The starting design is a nanobody directed at the bacterial nucleoid-associated protein H0W96_08960, with all three CDR loops and part of its framework resting on the target's helices and loops.

Target sequence: MPQPNMNQMMQQVQKMQKDMMAAQEQLANETVSSSAGGGMVTVTVTGDLVVKDIKIDPQAIDPEDPELLQDMVLAAVNEAIRQAQEMAANKMGGLTGGLDLGGLGGLGLGM

Starting design: EVQLVESGGGLVQPGGSLTLSCAASGFIVLLYVIAWYRQAPGKKRELVAGILPGGKTNYMDSVKGRFTISRDNAKNSVYLQMNSLRAEDTAVYYCARLDLEDLLTGGGAHWGQGTLVTVSS

Folding the sequences together gives this model.
Amino acid sequence: MPQPNMNQMMQQVQKMQKDMMAAQEQLANETVSSSAGGGMVTVTVTGDLVVKDIKIDPQAIDPEDPELLQDMVLAAVNEAIRQAQEMAANKMGGLTGGLDLGGLGGLGLGM
Amino acid sequence: EVQLVESGGGLVQPGGSLTLSCAASGFIVLLYVIAWYRQAPGKKRELVAGILPGGKTNYMDSVKGRFTISRDNAKNSVYLQMNSLRAEDTAVYYCARLDLEDLLTGGGAHWGQGTLVTVSS
Repeated sequence: MPQPNMNQMMQQVQKMQKDMMAAQEQLANETVSSSAGGGMVTVTVTGDLVVKDIKIDPQAIDPEDPELLQDMVLAAVNEAIRQAQEMAANKMGGLTGGLDLGGLGGLGLGM
Repeated sequence: EVQLVESGGGLVQPGGSLTLSCAASGFIVLLYVIAWYRQAPGKKRELVAGILPGGKTNYMDSVKGRFTISRDNAKNSVYLQMNSLRAEDTAVYYCARLDLEDLLTGGGAHWGQGTLVTVSS
């Protein structure tokens, strides 16, 4: 079984870095949306977990019952974040660029 | 600001177990390589275990089968479950975010302050 050498380790690190950066770039440009209240509140979140948009139908706004709107926003935000985390985990789930963290210790990462 | 705060260290007898926690803020742990390192008195800091953004894990040989690294994305936290502890596991344990770009340029990682694990009779 071939032993990793410095050039092979550096190529593996470079590949992992490239794959990670590409996945992060894709996630920043991908979004998921979730709605609550039958569509009264819609929240859009990027794959890197930035809330990008909140749309509230004016019919969801009842000054005499602010808790209903608060509940709808809470539900939509939490579900959009959950979906974005799932998308991010799936995108990152294929990162297998041959990086052996034990070998990184051999590169001096342990300081 | 990137912060990593370790907890869960303590005194334990050989054969015992501990769970270390690493609470992160200022970044999303699922997007980065997170690793546990340890440093015993008079020794260099060494890699113990790591978890990749995709969830793949790696361990140093001496802890395989005894230690488990895991991640909780909702809590933005990483854990190290340590079982069958031995005297040689005594060290300060550090949680780190590895910046793989810095590996190519000779840079470093973002470190927590560490948590002491003592395995003694």

Every structure and effect on binding here is a computed estimate, presumably reasonable but never measured. Residues are numbered sequentially along each chain, without an antibody scheme.

In CDR1, Ile28, Leu30 and Leu31 cover target Gln24, Asp48, Leu49, Gln85, Ala88 and Met92. CDR2 lies against target Met20, Met92 and the loop from Leu99 to Leu101. CDR3 follows the target helix from Met10 to Gln17 and reaches the target's hydrophobic tail.

## CDR3 beside the helix

Binder Glu101 rests against target Gln17. What does E101V do to the interaction?

It is predicted to tighten it. Val101 settles on target Gln14, while binder Asp99 and the backbone of Leu100 engage target Gln17. Binder Asn58 also gains a hydrogen bond to the backbone of target Leu101. A compact, uncharged side chain probably lets the loop sit closer to the helix. This design becomes the incumbent, the best so far and the basis for further substitutions.

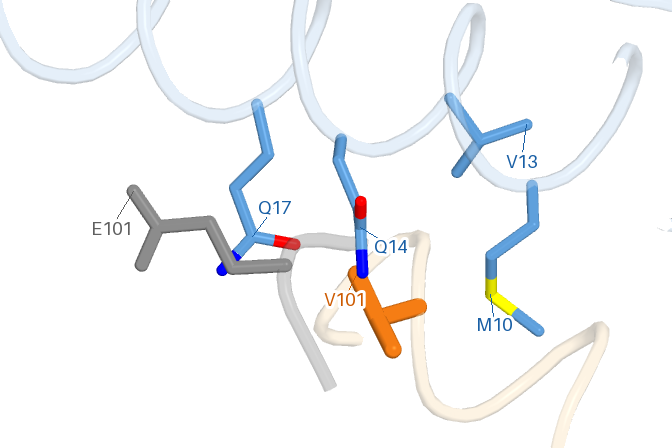
E101V near target Gln14 and Gln17, with the old binder laid onto the new pose, the old side chain gray, the new one orange and target residues blue. The close-ups each come from a single predicted structure, whose polar contacts are dashed; the description keeps to bonds found in a majority of the models.

## Changes in CDR2 and CDR3

Binder Thr57 has no steady contact, Asp102 grazes target Leu109, and binder Leu104 meets target Met9, Met10, Val13 and Leu104. With T57P, D102E and L104V, would the binder hold on more firmly?

Yes, more firmly, in the prediction, and all three are carried forward. Val104 keeps target Met10 and Val13, while Pro57 and Glu102 have no lasting partners. Binder Lys56 and Asn58 actually lose hydrogen bonds, so the contacts do not explain the gain.

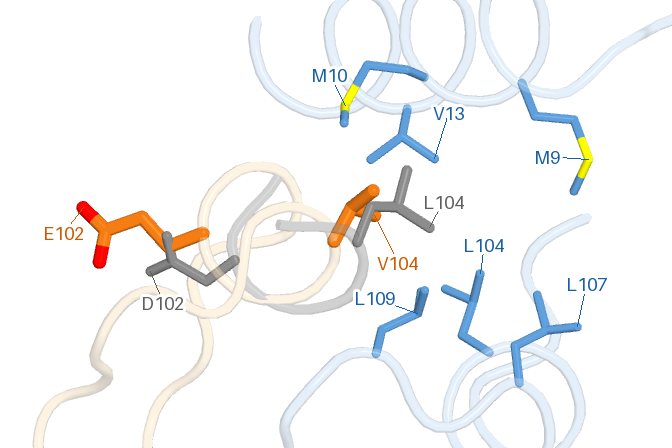
L104V and D102E, with target Met9, Met10, Val13, Leu104 and Leu109.

## Positions 33 and 105

Val33 in CDR1 touches target Leu101, and Thr105 in CDR3 touches target Met10. How does a design with V33I and T105D compare with the incumbent?

Its predicted affinity falls short. Ile33 still reaches target Leu101, but Asp105 finds no steady contact, and binder Leu100 and Val101 lose some packing. A charge beside a methionine may be unwelcome, though this pair cannot separate the two effects.

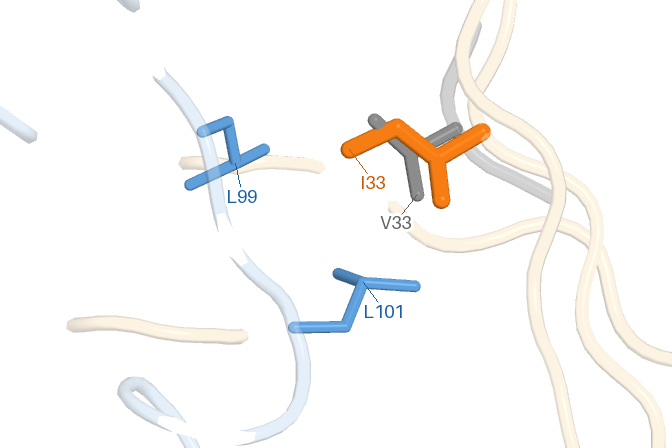
V33I beside target Leu99 and Leu101.

## Two aromatics and a glutamine

Binder Leu31 lies against target Gln24 and Met92, its backbone hydrogen bonded to that glutamine. Binder Leu52 meets target Leu99 and Leu101, and Gly106 brushes target Leu109. Do L31W, L52Y and G106Q push affinity up or down?

Down, and far down, as modelled. Trp31 adds target Leu27 and Asp48, Tyr52 bonds to the backbone of target Leu99, and Gln106 has no steady partner. The hydrogen bonds to target Gln24 and Leu101 disappear, suggesting that the rings gain surface at the cost of fit.

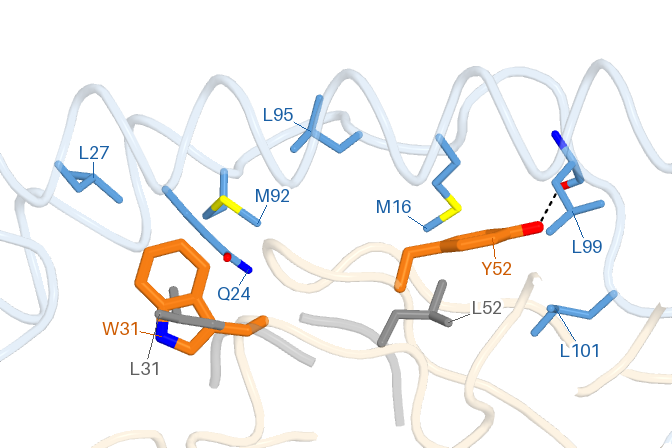
L31W and L52Y among target Gln24, Leu27, Met92, Leu99 and Leu101.

## Positions 28 and 101

Binder Ile28 leans on target Asp48 and Leu49, and Val101 on target Gln14 and Gln17. What happens to binding with I28P and V101E?

It is expected to drop sharply. Both new residues only skim their patches, despite some packing gained elsewhere. Restoring glutamate reverses the earlier favorable substitution and probably contributes, but proline may also distort CDR1.

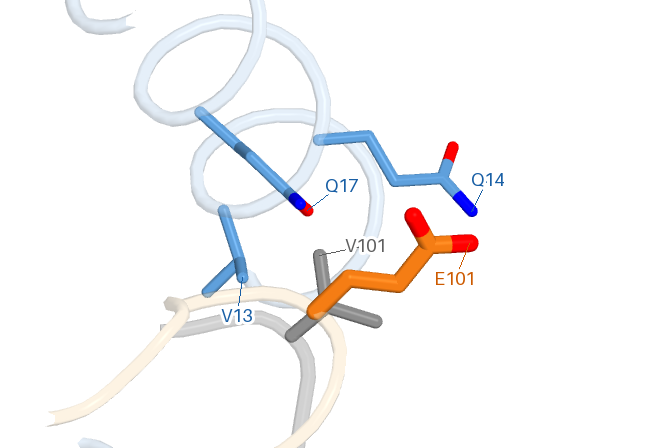
V101E beside target Val13, Gln14 and Gln17.

## A glycine in CDR2

Binder Gly54 lightly touches target Ala89, Gly93 and Thr96. Does G54F strengthen, weaken or preserve binding?

It weakens it greatly, by this computed estimate. The binder can no longer be placed with confidence. Glycine faces a helix here, and there is probably no room for a ring.

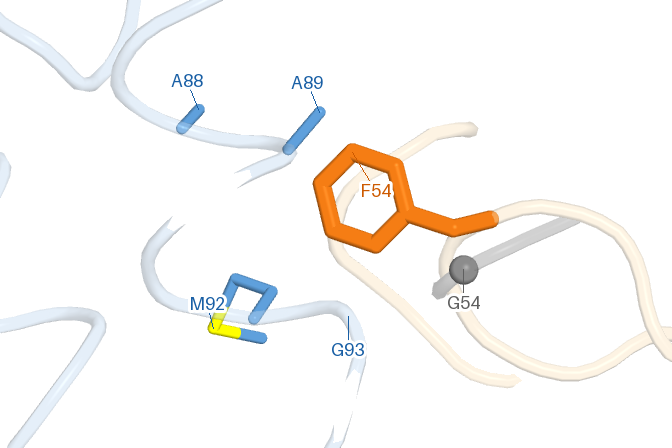
G54F with target Ala88, Ala89, Met92 and Gly93.

## Three leucines

Binder Leu30 covers target Gln85 and Ala88, and Leu103 meets target Leu104. Binder Leu100 contacts target Met16 and Leu99, with a backbone hydrogen bond to target Gln17. What do L30V, L100P and L103N do to the interaction?

They are predicted to loosen it severely, leaving no reliable pose. Each reduces hydrophobic reach, and proline also constrains the backbone and removes its amide hydrogen. Any of the three could be responsible.

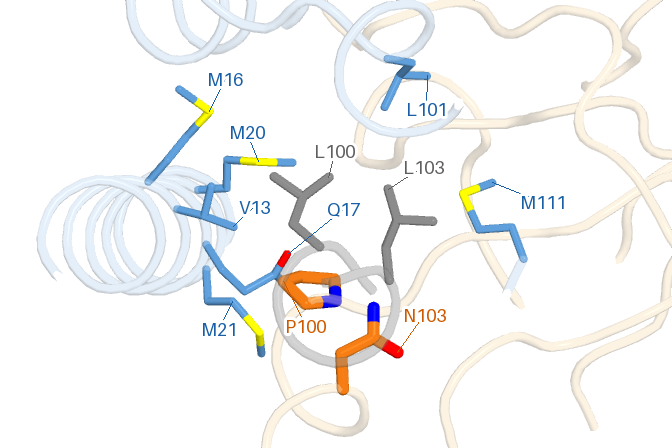
L100P and L103N, laid onto the earlier design's pose, near target Met16, Gln17, Met20 and Leu101.

## The base of CDR3

Binder Gly108 and Ala109 make no steady contact with the target. Would G108I and A109K give a firmer hold?

Yes, the modelled hold is firmer, and this design becomes the incumbent. Neither new side chain settles on the target, yet binder Asp99 gains target Gln17, Leu100 gains target Met20, and Leu103 gains target Leu101. The pair may act indirectly by shaping CDR3.

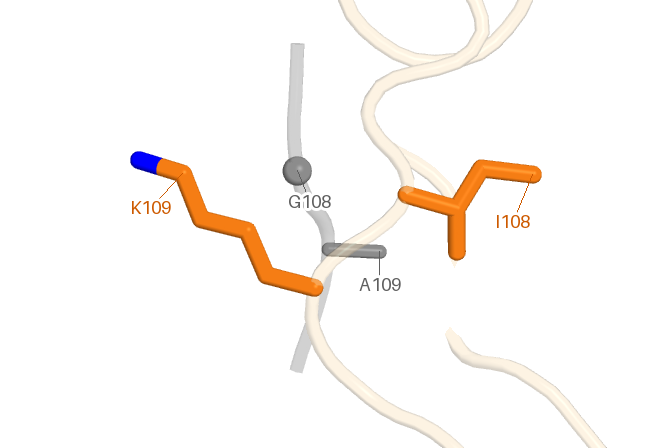
G108I and A109K, with no target residue close enough to draw.

## Rings near the target's tail

Binder Leu103 sits among target Leu101, Leu104 and Gly105, while Thr105 touches target Met111 and bonds to it backbone to backbone. How does a design with L103Y and T105F compare with the incumbent?

It matches it closely in predicted affinity, so the incumbent stays. Tyr103 keeps its neighbors and bonds to the backbone of target Leu101, and Phe105 meets target Met10 and Leu109. Packing lost by binder Leu47 and Val104 may offset these gains.

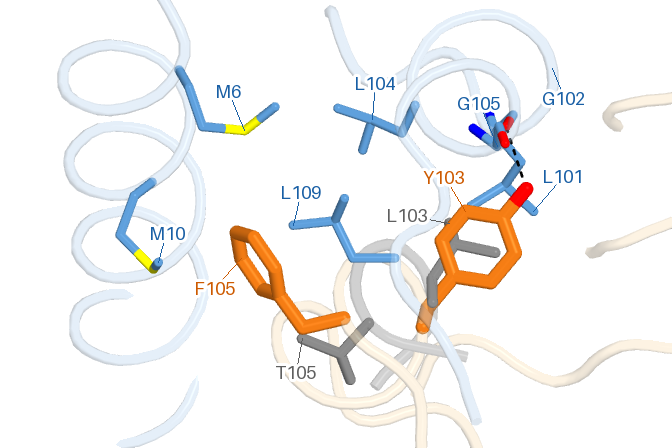
L103Y and T105F with target Met10, Leu101, Leu104, Gly105 and Leu109.

## One substitution in each loop

Binder Leu31 holds target Gln24 and Met92, Pro53 rests on target Met92 and Thr96, and Leu100 engages target Met16, Gln17, Met20 and Leu99. Which way do L31W, P53V and L100Y push affinity?

Steeply down, according to the prediction. Trp31 and Val53 still reach target Met92, and Tyr100 target Met16 and Met20, but the pose shifts and binder Leu30, Val33 and Leu47 lose contacts. Added bulk may pry other parts of the interface away.

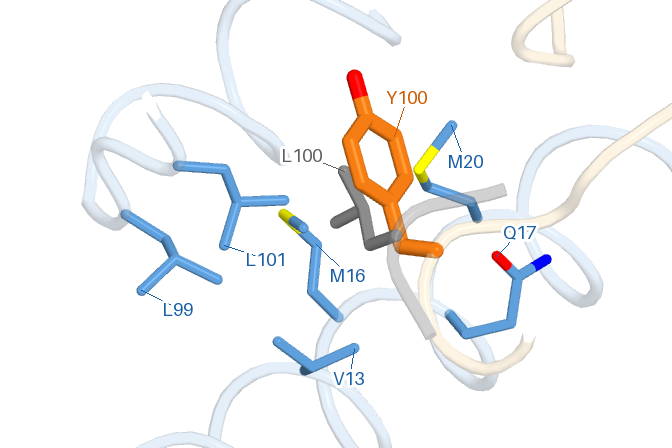
L100Y among target Met16, Gln17, Met20, Leu99 and Leu101.

## A charge in CDR1

Binder Leu31 sits against target Gln24 and Met92. What happens to binding with L31E alone?

Predicted binding falls a long way, and no dependable pose emerges. A carboxylate would probably have to shed water beside methionine without a compensating charge.

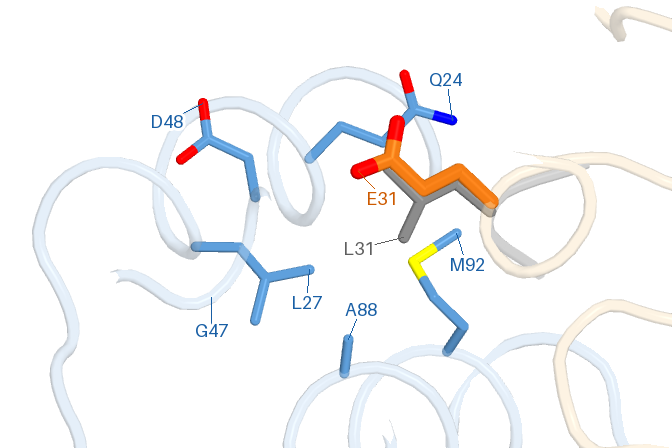
L31E, laid onto the earlier design's pose, near target Gln24, Leu27, Asp48 and Met92.

## Positions 31 and 105

The same leucine spans target Gln24 and Met92, while binder Thr105 pairs with target Met111. Do L31G and T105V strengthen, weaken or preserve binding?

They weaken it greatly, as computed, and the binder's placement becomes uncertain. Glycine removes the leucine's packing surface, a plausible cause, although T105V may contribute.

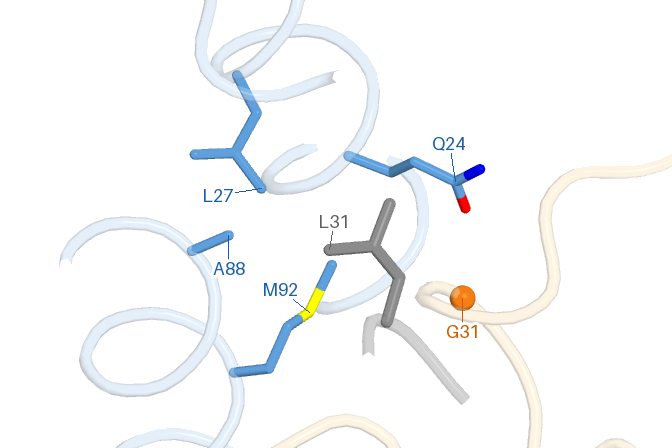
L31G with target Gln24, Leu27, Ala88 and Met92.

## The CDR2 turn

Binder Pro53 lies on target Met92 and Thr96, and Gly54 skims the same helix. What do P53V and G54L do to the interaction?

They loosen it drastically in the model, with no trustworthy pose. As with G54F, crowding at position 54 is a likely reason, and losing proline may also reshape the turn.

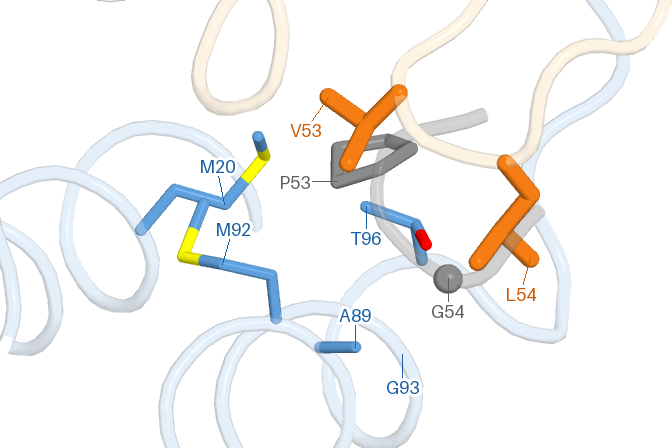
P53V and G54L near target Ala89, Met92, Gly93 and Thr96.

## Positions 30 and 52

Binder Leu30 covers target Gln85 and Ala88, and Leu52 covers target Leu99 and Leu101. Would the binder hold more firmly with L30N and L52Y?

No, it is expected to hold far less firmly. Asn30 only grazes target Gln85. Tyr52 keeps target Leu101 and again trades packing on target Leu99 for a bond to its backbone, which apparently cannot repay the nonpolar contact lost across the pair.

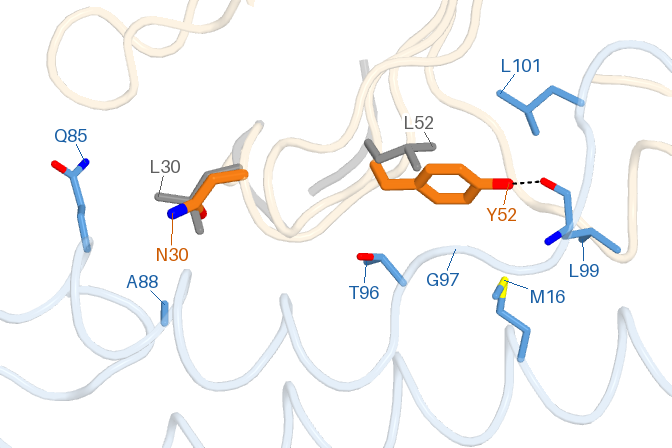
L52Y and L30N with target Gln85, Ala88, Leu99 and Leu101.

## Position 33 alone

Binder Val33 touches target Leu101. How does V33I by itself compare with the incumbent?

Its computed affinity is about the same, and valine is retained. Ile33 keeps that contact while others shift elsewhere. This points to T105D as the earlier liability, though the incumbent has changed since then.

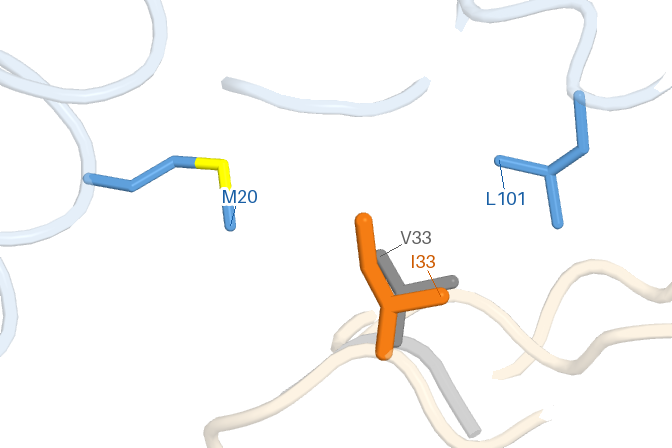
V33I with target Met20 and Leu101.

## The tyrosine in CDR1

Binder Tyr32 makes only glancing contact with target Gln24. Does Y32G push affinity up or down?

Down, in the prediction. Gly32 has no stable contact, and binder Asn73 loses its backbone hydrogen bond to target Gln85, although Pro53 gains target Met20. The ring may brace CDR1 more than it grips the target.

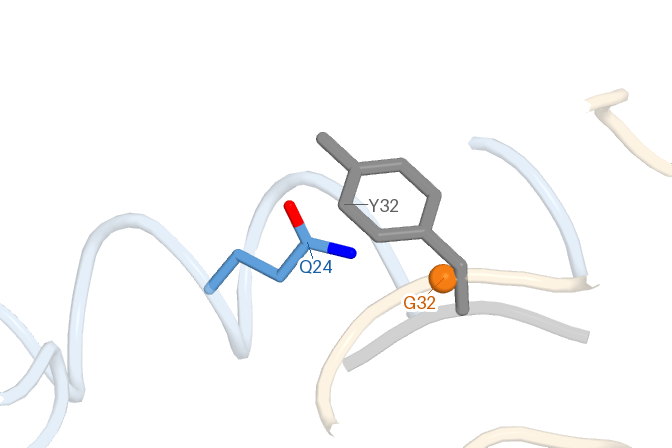
Y32G beside target Gln24.

## Hydrophobic exchanges in CDR3

Binder Leu103 meets target Leu101, Leu104 and Gly105, and Val104 meets target Met10, Val13, Leu104 and Leu109. What happens to binding with L103M and V104I?

It is predicted to stay put, and the incumbent stands. Met103 keeps both target leucines, and Ile104 keeps its partners except target Leu109. This greasy surface seems to accept several hydrophobic shapes.

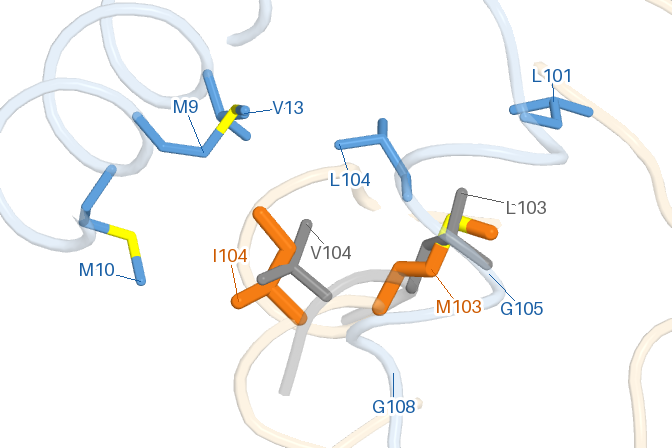
V104I and L103M among target Met10, Val13, Leu101 and Leu104.

## Neighbors in CDR1

Binder Tyr32 brushes target Gln24, and Val33 rests on target Leu101. Do Y32Q and V33Y strengthen, weaken or preserve binding?

They weaken it, by the modelled estimate. Both positions keep their partners, but target Leu101 loses its packing with binder Leu47 and its hydrogen bond with binder Asn58. Tyr33 may crowd that site, or CDR1 may again miss the ring at position 32.

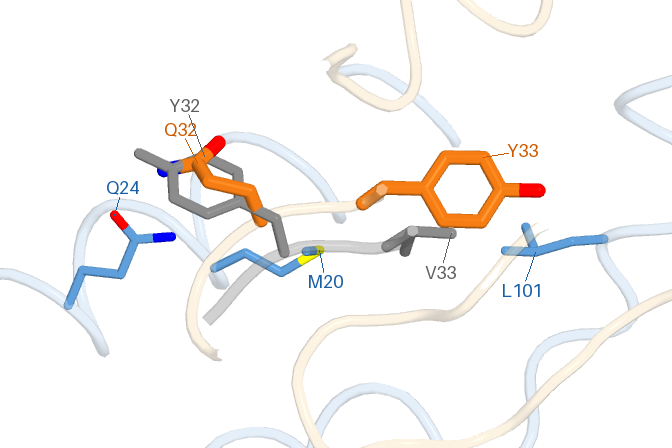
V33Y and Y32Q with target Met20, Gln24 and Leu101.

## What this target wants

The best design carries T57P, E101V, D102E, L104V, G108I and A109K. It is predicted to bind far better than the start, with moderate confidence in its interface.

Final design: EVQLVESGGGLVQPGGSLTLSCAASGFIVLLYVIAWYRQAPGKKRELVAGILPGGKPNYMDSVKGRFTISRDNAKNSVYLQMNSLRAEDTAVYYCARLDLVELVTGGIKHWGQGTLVTVSS

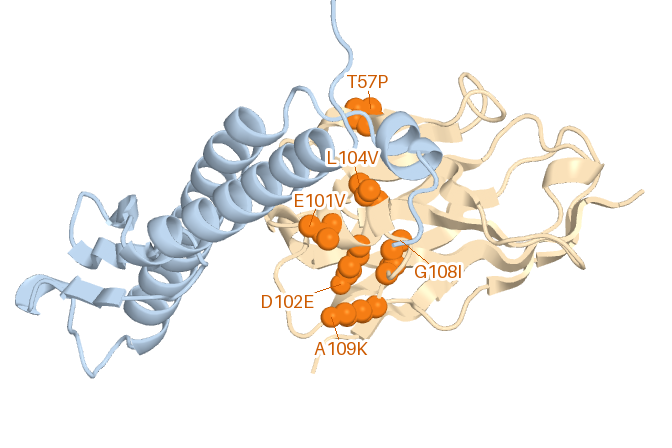
The final complex, with the target pale blue, the binder pale orange and side chains that differ from the start as orange spheres.

The predictions favor medium-sized hydrophobic side chains against this methionine- and leucine-rich surface. In CDR1, that means Ile28, Leu30 and especially Leu31, which lies against target Gln24 and Met92, with Tyr32 as a likely brace. CDR2 fares best with compact Pro53 and Gly54 against the helix. Binder Val33, Leu47, Leu52 and Asn58 surround target Leu101, the asparagine bonding to its backbone.

In CDR3, they favor Leu100 against target Met16 and Met20, valine over glutamate at 101, and hydrophobic residues at 103 and 104, where shape is more negotiable. Ile108 and Lys109 help as a pair without steady target contact.

They argue against acidic residues at binder positions 31, 101 and probably 105, bulk at 54, and glycine at 32. Designs with large rings at 31, 52 or 100, or shorter side chains at 30, also fare poorly, though always alongside other substitutions. Added contacts appear worthwhile only when the existing fit survives.